Side-chain changes in a minibinder against a clostridial transposase

The starting design is a 69-residue, three-helix minibinder that sits against helices and loops of a transposase from Clostridia, or possibly one domain of it. Every structure here is a prediction, and every statement about binding is inferred from those predictions, with nothing measured.

Target sequence: MRIWGKVIKNNKIIKDEVVISDGEGSYQDNLKLCIKELCYKLDISKPYWLPPNVKEYNRRRKTTFNENHFIDEIDFDKFIIEEISSEEN

Starting design: RRERRREILLKLEAAAKEAAKEVGYSTSSEDIPFAPYYLPLANSKDPKAIELGKKVTDIYESLLKEANQ

Computed backbone of the complex, before any changes:
Amino acid sequence: MRIWGKVIKNNKIIKDEVVISDGEGSYQDNLKLCIKELCYKLDISKPYWLPPNVKEYNRRRKTTFNENHFIDEIDFDKFIIEEISSEEN
Amino acid sequence: RRERRREILLKLEAAAKEAAKEVGYSTSSEDIPFAPYYLPLANSKDPKAIELGKKVTDIYESLLKEANQ
């Protein structure tokens, strides 16, 4: 599993990371680890996934978080995650 | 408003924990904020996970409707 995380401010990517987790756990276990590592590396709080995010990710393997998905105040506009495939490049 | 959306997050978190117990799905408090466990389970064969995803979606829609009222 390879997840690309982008932090957007003023319509610009201000920082981004790609993380990989291919452990023996479920898809969900690997996704949780990727998001935890992304948030650590990008120095942002963990977003709350709402049902629209879950539905969007199931269809597109991509979803967007904004201030409405964070309990704490954020200093950026959006956090976007996307699963990317090394085989399709 | 941001304050109203934060209330929805907190209420949804509490309701999702209760729904997980009701269907017998094992979760931790750290897992609920990362509802990514719903994503693979929505596409999986596990009926508990499918039921939980439906319950959480229904709860969210109800909270959203109430907040707009």
């Amino acid at each position: 599993m390879r997840i690309w995380g982008k932090v957007i401010k003023n319509n610009k990517i201000i920082k981004d990371e790609v993380v990989i987790s291919d452990g023996e756990g479920s898809y969900q276990d690997n996704l949780k680890l990727c998001i935890k590592e992304l948030c650590y590396k990008l120095d942002i709080s963990k977003p709350y996934w709402l049902p629209p995010n879950v539905k969007e990710y199931n269809r597109r393997r991509k979803t967007t978080f904004n201030e409405n998905h964070f309990i704490d105040e954020i200093d950026f506009d959006k956090f976007i995650i996307e699963e990317i495939s090394s085989e399709e490049n | 408003r941001r304050e109203r959306r934060r209330e929805i997050l907190l209420k949804l978190e509490a309701a999702a924990k209760e729904a997980a117990k009701e269907v017998g799905y094992s979760t931790s408090s750290e897992d609920i904020p990362f509802a990514p466990y719903y994503l693979p389970l929505a596409n999986s064969k596990d009926p508990k996970a499918i039921e939980l995803g439906k319950k959480v979606t229904d709860i969210y829609e109800s909270l959203l409707k109430e907040a707009n009222q």

The binder's first helix lies along target Tyr48 and the stretch from Asn68 to Ile71. Its second helix meets target Lys32, Ile35, Lys46, Tyr48, Trp49 and Val54, and its third rests on target Leu50 to Pro52. Each step swaps binder residues in the baseline, the best design so far, and is compared with it.

Step 1. Glu13 goes to Arg and Pro36 to Leu. The glutamate hydrogen-bonds to target Tyr48, and the proline packs against target Lys32 and Trp49. Predicted binding is about the same, and the baseline stands. Arg13 keeps the bond despite its opposite charge, as a neutral tyrosine partner allows, while Leu36 only grazes target Trp49 and Leu50.

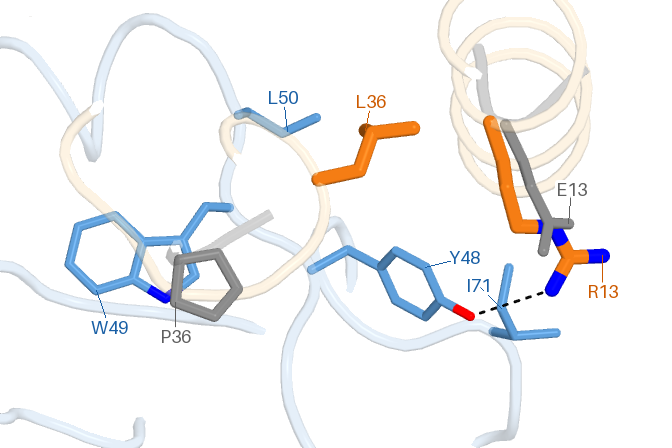
Pro36 to Leu and Glu13 to Arg near target Tyr48, Trp49, Leu50 and Ile71, with the old binder overlaid on the new pose, old side chains gray, new ones orange and target residues blue. In every panel, a dashed line is a polar contact in that particular model; the discussion ignores those that don't recur across predictions.

Step 2. The swaps are Glu30 to Asp, where there is no stable contact, and Pro33 to Gln, where the ring rests on target Tyr48. The predicted effect is neutral, so neither is kept. Asp30 forms a salt bridge with target Lys36, and Gln33 bonds to the backbone of target Lys46. These polar gains may only repay the cost of shedding water.

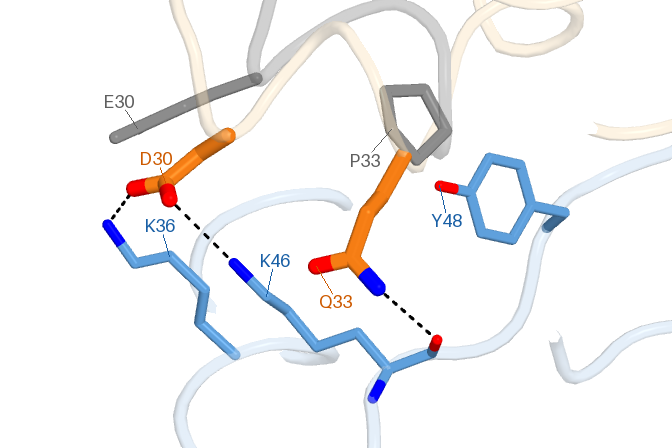
Pro33 to Gln and Glu30 to Asp with target Lys36, Lys46 and Tyr48.

Step 3. Leu9 goes to Phe, Phe34 to Met, Ala42 to Arg and Asn43 to Gln. Leu9 packs against target Tyr48, His69 and Ile71, Phe34 against target Ile35 and Lys46, and the two loop residues brush target Asn58. The variant is predicted to bind more weakly and is dropped. It cannot be placed reliably on the target. Reshaping two hydrophobic contacts is a plausible cause, but neither swap is isolated.

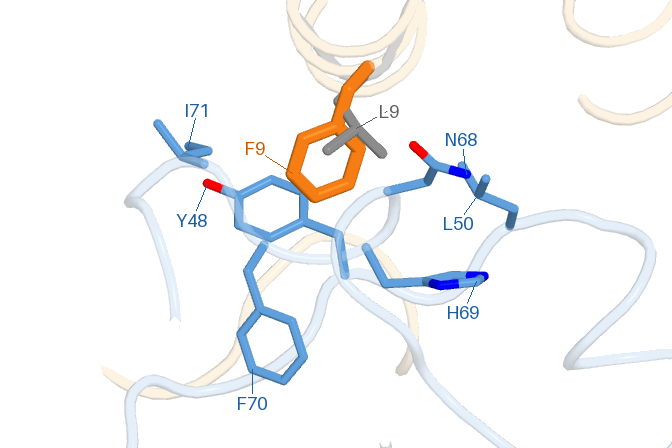
Leu9 to Phe with target Tyr48, Leu50 and Asn68 to Ile71.

Step 4. This step combines Glu13 to Arg, Pro33 to Met, Pro36 to Asn and Tyr37 to Ile. Positions 13 and 33 contact target Tyr48, Pro36 meets target Lys32 and Trp49, and Tyr37 grazes target Gln28. Predicted binding hardly changes, and the baseline stays. Arg13 and Met33 preserve the tyrosine contacts, while Asn36 and Ile37 find no lasting partner, suggesting that Pro36 contributes little in this pose.

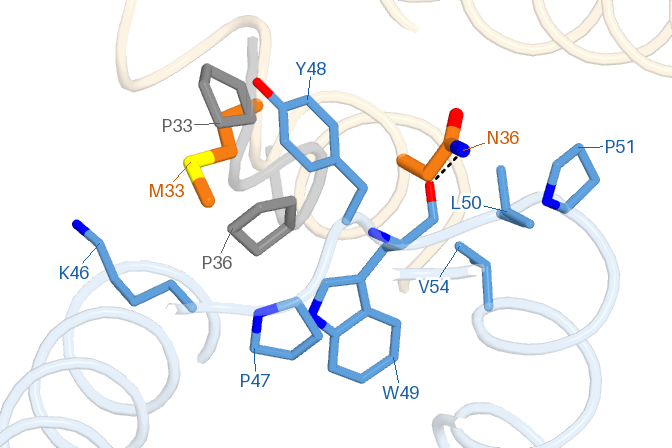
Pro36 to Asn and Pro33 to Met near target Lys46 to Pro51 and Val54, with the old binder overlaid on the new pose.

Step 5. Glu13 to Arg and Pro33 to Gln, both at target Tyr48, join Glu30 to Asp, which starts without a partner. The prediction is level with the baseline, which is retained. Gln33 bonds to the backbone of target Lys46, its own backbone pairs with that of target Trp49, and the Pro40 backbone bonds to target Asn58. Asp30 only skims target Lys32. Extra hydrogen bonds alone appear insufficient.

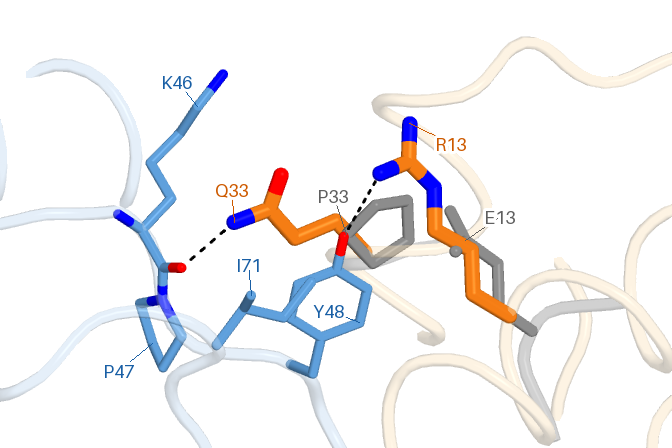
Pro33 to Gln and Glu13 to Arg with target Lys46, Pro47, Tyr48 and Ile71.

Step 6. Arg6 goes to Lys, Leu9 to Val, Leu10 to Ala and Ala35 to Ile. The first three all pack against target Ile71, with Arg6 also bonding to its backbone, while Ala35 grazes target Trp49. The predicted effect is negative, and the swaps are discarded. No dependable pose emerges, possibly because the shorter side chains leave target Ile71 poorly covered.

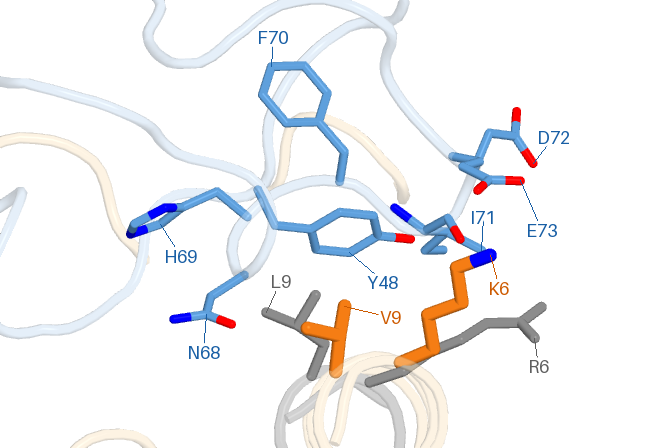
Leu9 to Val and Arg6 to Lys with target Tyr48 and Asn68 to Glu73.

Step 7. Leu9 to Phe is paired with Leu12 to Ile. Leu9 sits among target Tyr48, His69 and Ile71, and Leu12 lightly touches target Leu50 and Pro51. This pair is predicted to bind more weakly and is set aside. The pose is again uncertain. Variants with either a larger or a smaller residue at position 9 have now lost ground, hinting at a leucine-sized site, although other swaps accompany each.

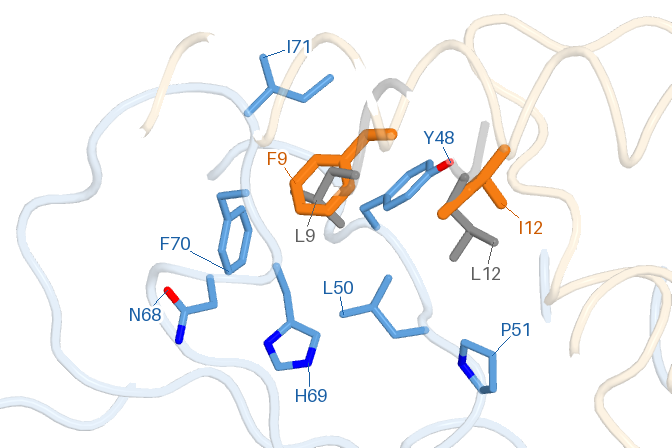
Leu9 to Phe and Leu12 to Ile with target Tyr48, Leu50, Pro51 and Asn68 to Ile71.

Step 8. Arg6, which bonds to the backbone of target Ile71, goes to Tyr, and Tyr37, at the edge of target Gln28, goes to Asn. Predicted binding weakens, leaving the baseline in place. The model finds no convincing placement. Step 4 tolerates the loss of Tyr37, so suspicion falls on losing arginine's flexible reach and hydrogen-bond donors, though Asn37 may contribute.

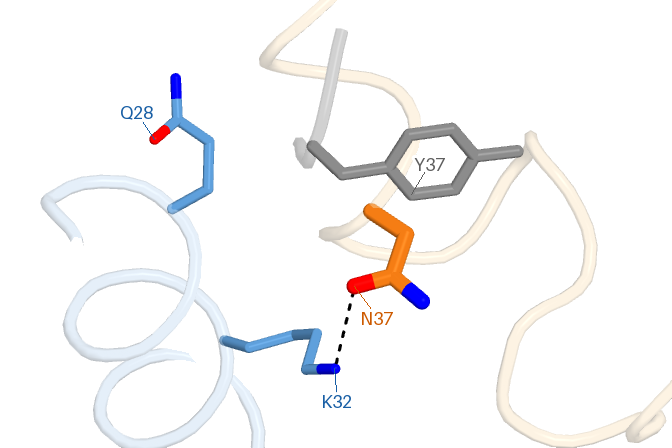
Tyr37 to Asn with target Gln28 and Lys32.

Step 9. The swaps are Arg2 to Tyr, Arg6 to Val, Ala35 to Met and Tyr60 to Leu. Both arginines bond to the backbone of target Ile71, Ala35 grazes target Trp49, and Tyr60 covers target Leu50 to Pro52. Here the predicted effect is negative, and nothing carries forward. With no trustworthy pose, the cause is unresolved, but losing both arginines and an aromatic ring against prolines could loosen two helices at once.

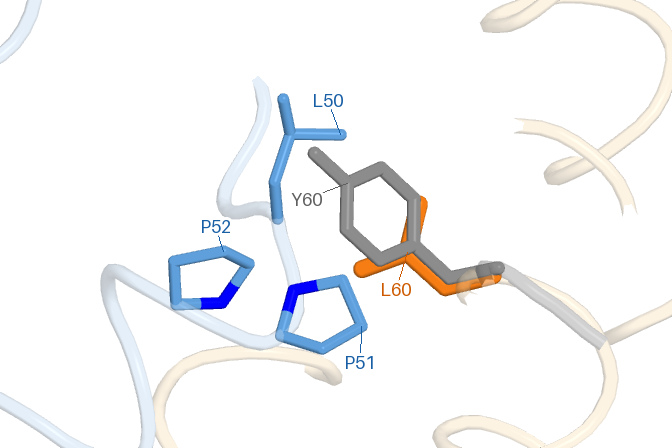
Tyr60 to Leu near target Leu50, Pro51 and Pro52, with the variant overlaid on the earlier design's pose.

Step 10. Pro33 goes to Gln, Tyr37 to Ile and Pro40 to Val. Pro33 rests on target Tyr48, Tyr37 brushes target Gln28, and Pro40 brushes target Gln28 and Asn58. The variant is predicted to bind more tightly and becomes the baseline.

The pose shifts. Ile37 packs against target Gln28, Leu31, Lys32 and Trp49, while Val40 meets target Trp49, Val54 and Tyr57 and bonds through its backbone to target Gln28. Gln33 repeats its bonds from step 5, and Glu30 gains a salt bridge to target Lys36, while Leu39 and Tyr60 lose some packing. Since Gln33 and Ile37 bring no gain in earlier combinations, Val40 may let this segment settle onto the hydrophobic patch, but it is not tested alone.

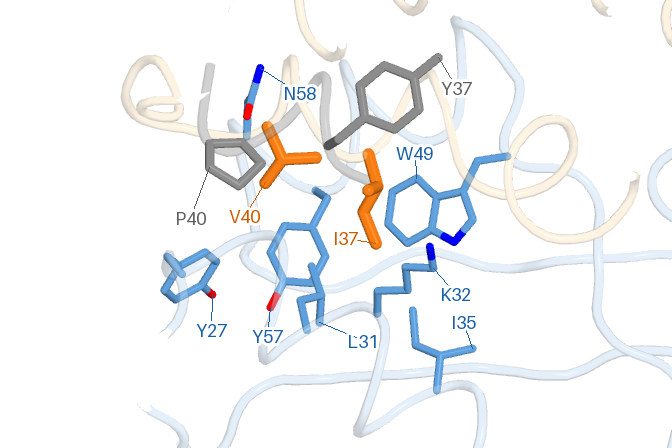
Pro40 to Val and Tyr37 to Ile with target Tyr27, Leu31, Lys32, Ile35, Trp49, Tyr57 and Asn58.

Step 11. Tyr25, a loop residue with no stable target contact, goes to Ala. The predicted effect is positive, and the swap is kept. Ala25 also stays clear of the target, so contacts do not explain the gain.

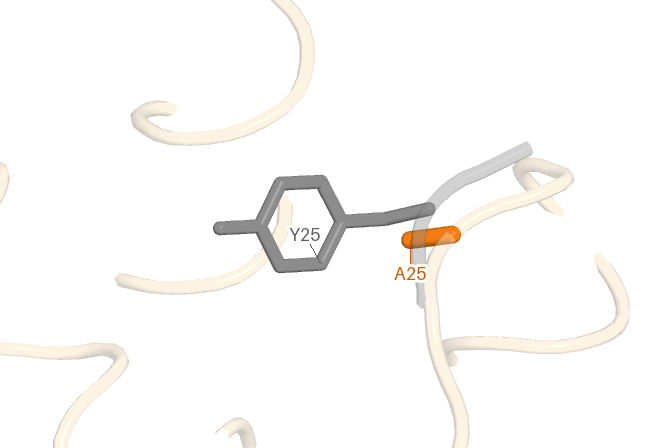
Tyr25 to Ala, with no target residue close enough to be drawn.

Step 12. Arg5 goes to Met, Glu13 to Arg, Ser29 to Glu and Glu30 to Asp. Arg5 packs against target Asn68, Glu13 bonds to target Tyr48, Ser29 has no partner, and Glu30 bridges target Lys36 and Lys46. Predicted binding tightens, and all four enter the baseline.

Glu29 takes over the bond to target Tyr48, and Arg13 packs against target Ile71. Met5 and Asp30 retain their predecessors' contacts, while Arg2 adds bonds to the backbone of target Glu67 and Phe70. This rearrangement may secure both helices, though no single swap can be credited.

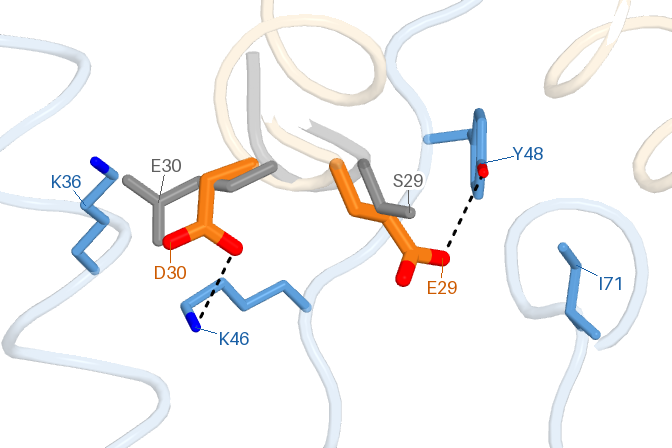
Glu30 to Asp and Ser29 to Glu with target Lys36, Lys46, Tyr48 and Ile71.

Step 13. Glu29, bonded to target Tyr48, goes to Asp, and Leu39, which skims target Val54 and Asn58, goes to Phe. The result is predicted to bind more weakly and is not kept. Neither new residue holds a contact. Leu12, Phe34 and Pro36 lose packing, although Leu41 gains some on target Gln28. Aspartate is probably too short to reach the tyrosine, but Phe39 may share the blame.

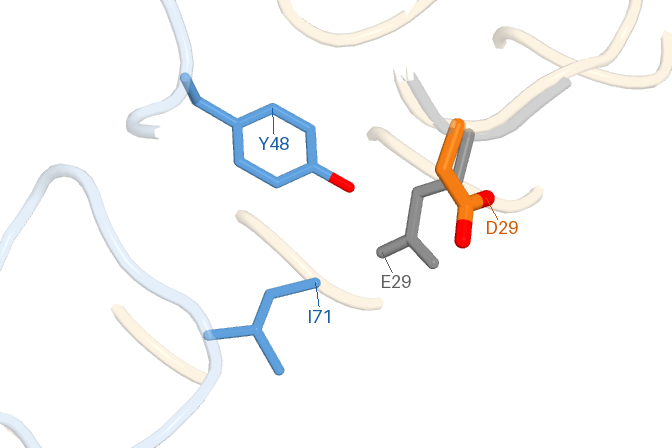
Glu29 to Asp with target Tyr48 and Ile71.

Step 14. Leu41 goes to Gly and Leu52 to Phe. Leu41 packs against target Tyr27 and Arg61 and bonds through its backbone to target Asn58, whereas Leu52 has no stable contact. The predicted effect is positive, making this the baseline. Gly41 keeps only the backbone bond, and Phe52 remains off the interface. Contacts do not account for the gain, which might reflect an easier loop conformation or better internal packing.

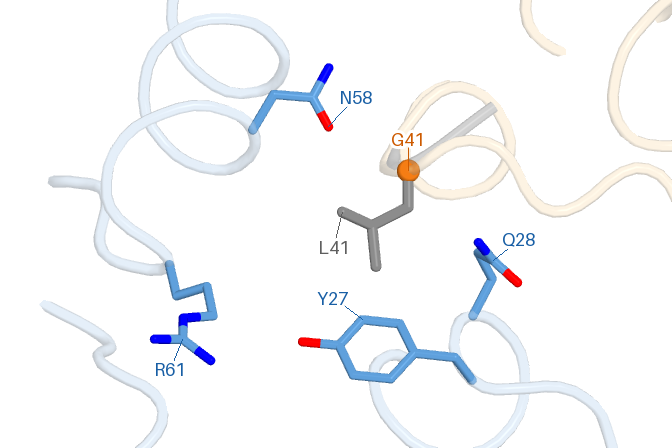
Leu41 to Gly with target Tyr27, Gln28, Asn58 and Arg61.

Step 15. Met5 goes to Arg, Gln33 to Met, Pro36 to Asn and Gly41 to Val. Met5 touches target Asn68, Gln33 bonds to the backbone of target Lys46 and Trp49, Pro36 rests on target Trp49, and Gly41 bonds to target Asn58. The variant is predicted to bind much more weakly, and the baseline holds.

Arg5 and Val41 keep the old contacts, and Asn36 adds a bond to the target Trp49 backbone. Met33 cannot make glutamine's side-chain bond, and Glu29, Ile37 and Glu61 each lose contact area or bonding. Met33 and Asn36 are tolerated in step 4, so the penalty may depend on the shifted pose or on the other swaps.

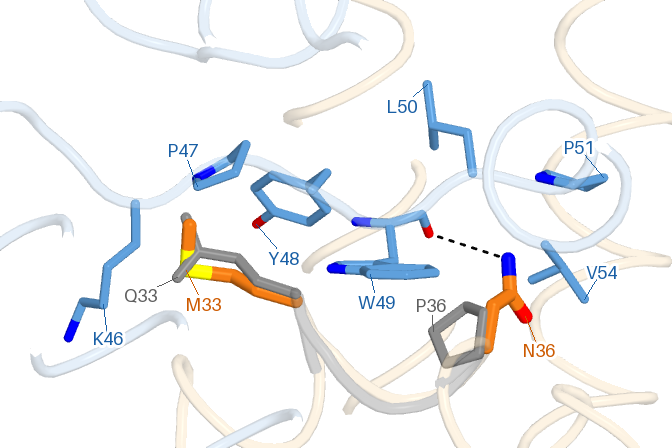
Gln33 to Met and Pro36 to Asn with target Lys46 to Pro51 and Val54.

Step 16. Glu29 goes to Arg, Ile37 to Leu, Tyr38 to Phe and Leu39 to Ala. Glu29 bonds to target Tyr48, Ile37 fills the patch beside target Trp49, Tyr38 bonds to target Asp29 and Lys32, and Leu39 skims target Val54 and Asn58. The predicted effect is strongly negative, and the swaps are rejected.

Arg29 only grazes target Tyr48 and Asp72, Leu37 loses target Lys32, and Ala39 has no stable contact. Phe38 still packs but lacks the hydroxyl needed for hydrogen bonding, and Leu12, Asp30 and Phe34 also lose packing. These losses probably add up.

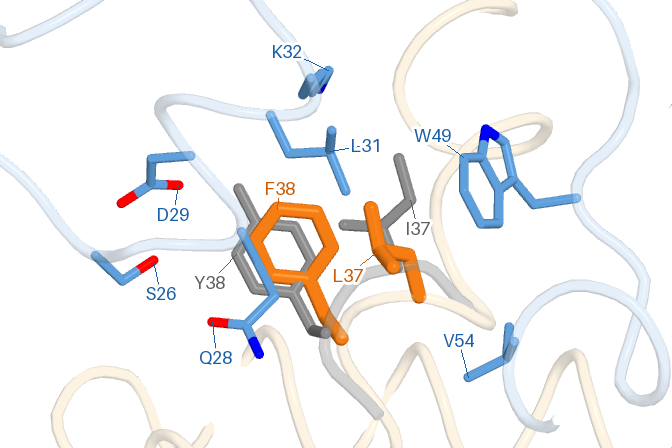
Ile37 to Leu and Tyr38 to Phe with target Ser26, Gln28, Asp29, Leu31, Lys32, Trp49 and Val54.

The best design is that of step 14, which also carries the swaps from steps 10, 11 and 12. It is predicted to bind far more tightly than the start, with a confidently modelled interface.

Final design: RRERMREILLKLRAAAKEAAKEVGASTSEDDIQFAPIYLVGANSKDPKAIEFGKKVTDIYESLLKEANQ

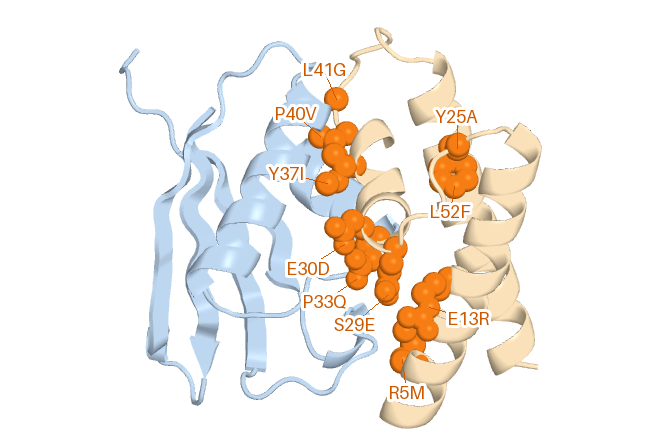
The whole final complex, with the target pale blue, the binder pale orange and side chains that differ from the start as orange spheres.

The predictions favor a binder that grips both sides of the target's Tyr48 and Trp49 loop. On one side, they favor arginines at binder positions 2 and 6, bonding to the backbone around target Ile71, and leucines at 9 and 10 covering its side chain. On the other, they favor the branched hydrophobic Ile37 and Val40, between them spanning target Leu31, Trp49, Val54 and Tyr57, with Phe34 against target Ile35 and Lys46. Binder Tyr60 covers target Leu50 and Pro51.

Among polar binder residues, the favored set is Glu29 for target Tyr48, acids at 30 and 31 for target Lys46 and Lys32, Gln33 for the target Lys46 backbone, and Tyr38 for target Asp29 and Lys32. Ala25 is favored for reasons the contacts leave open, as is Gly41 together with Phe52.

The predictions argue against resizing Leu9, replacing Arg6, shortening or reversing the charge of Glu29, and removing the polar groups of Gln33 or Tyr38. Each of these warnings comes from combined swaps, so none rests on a single residue tested alone.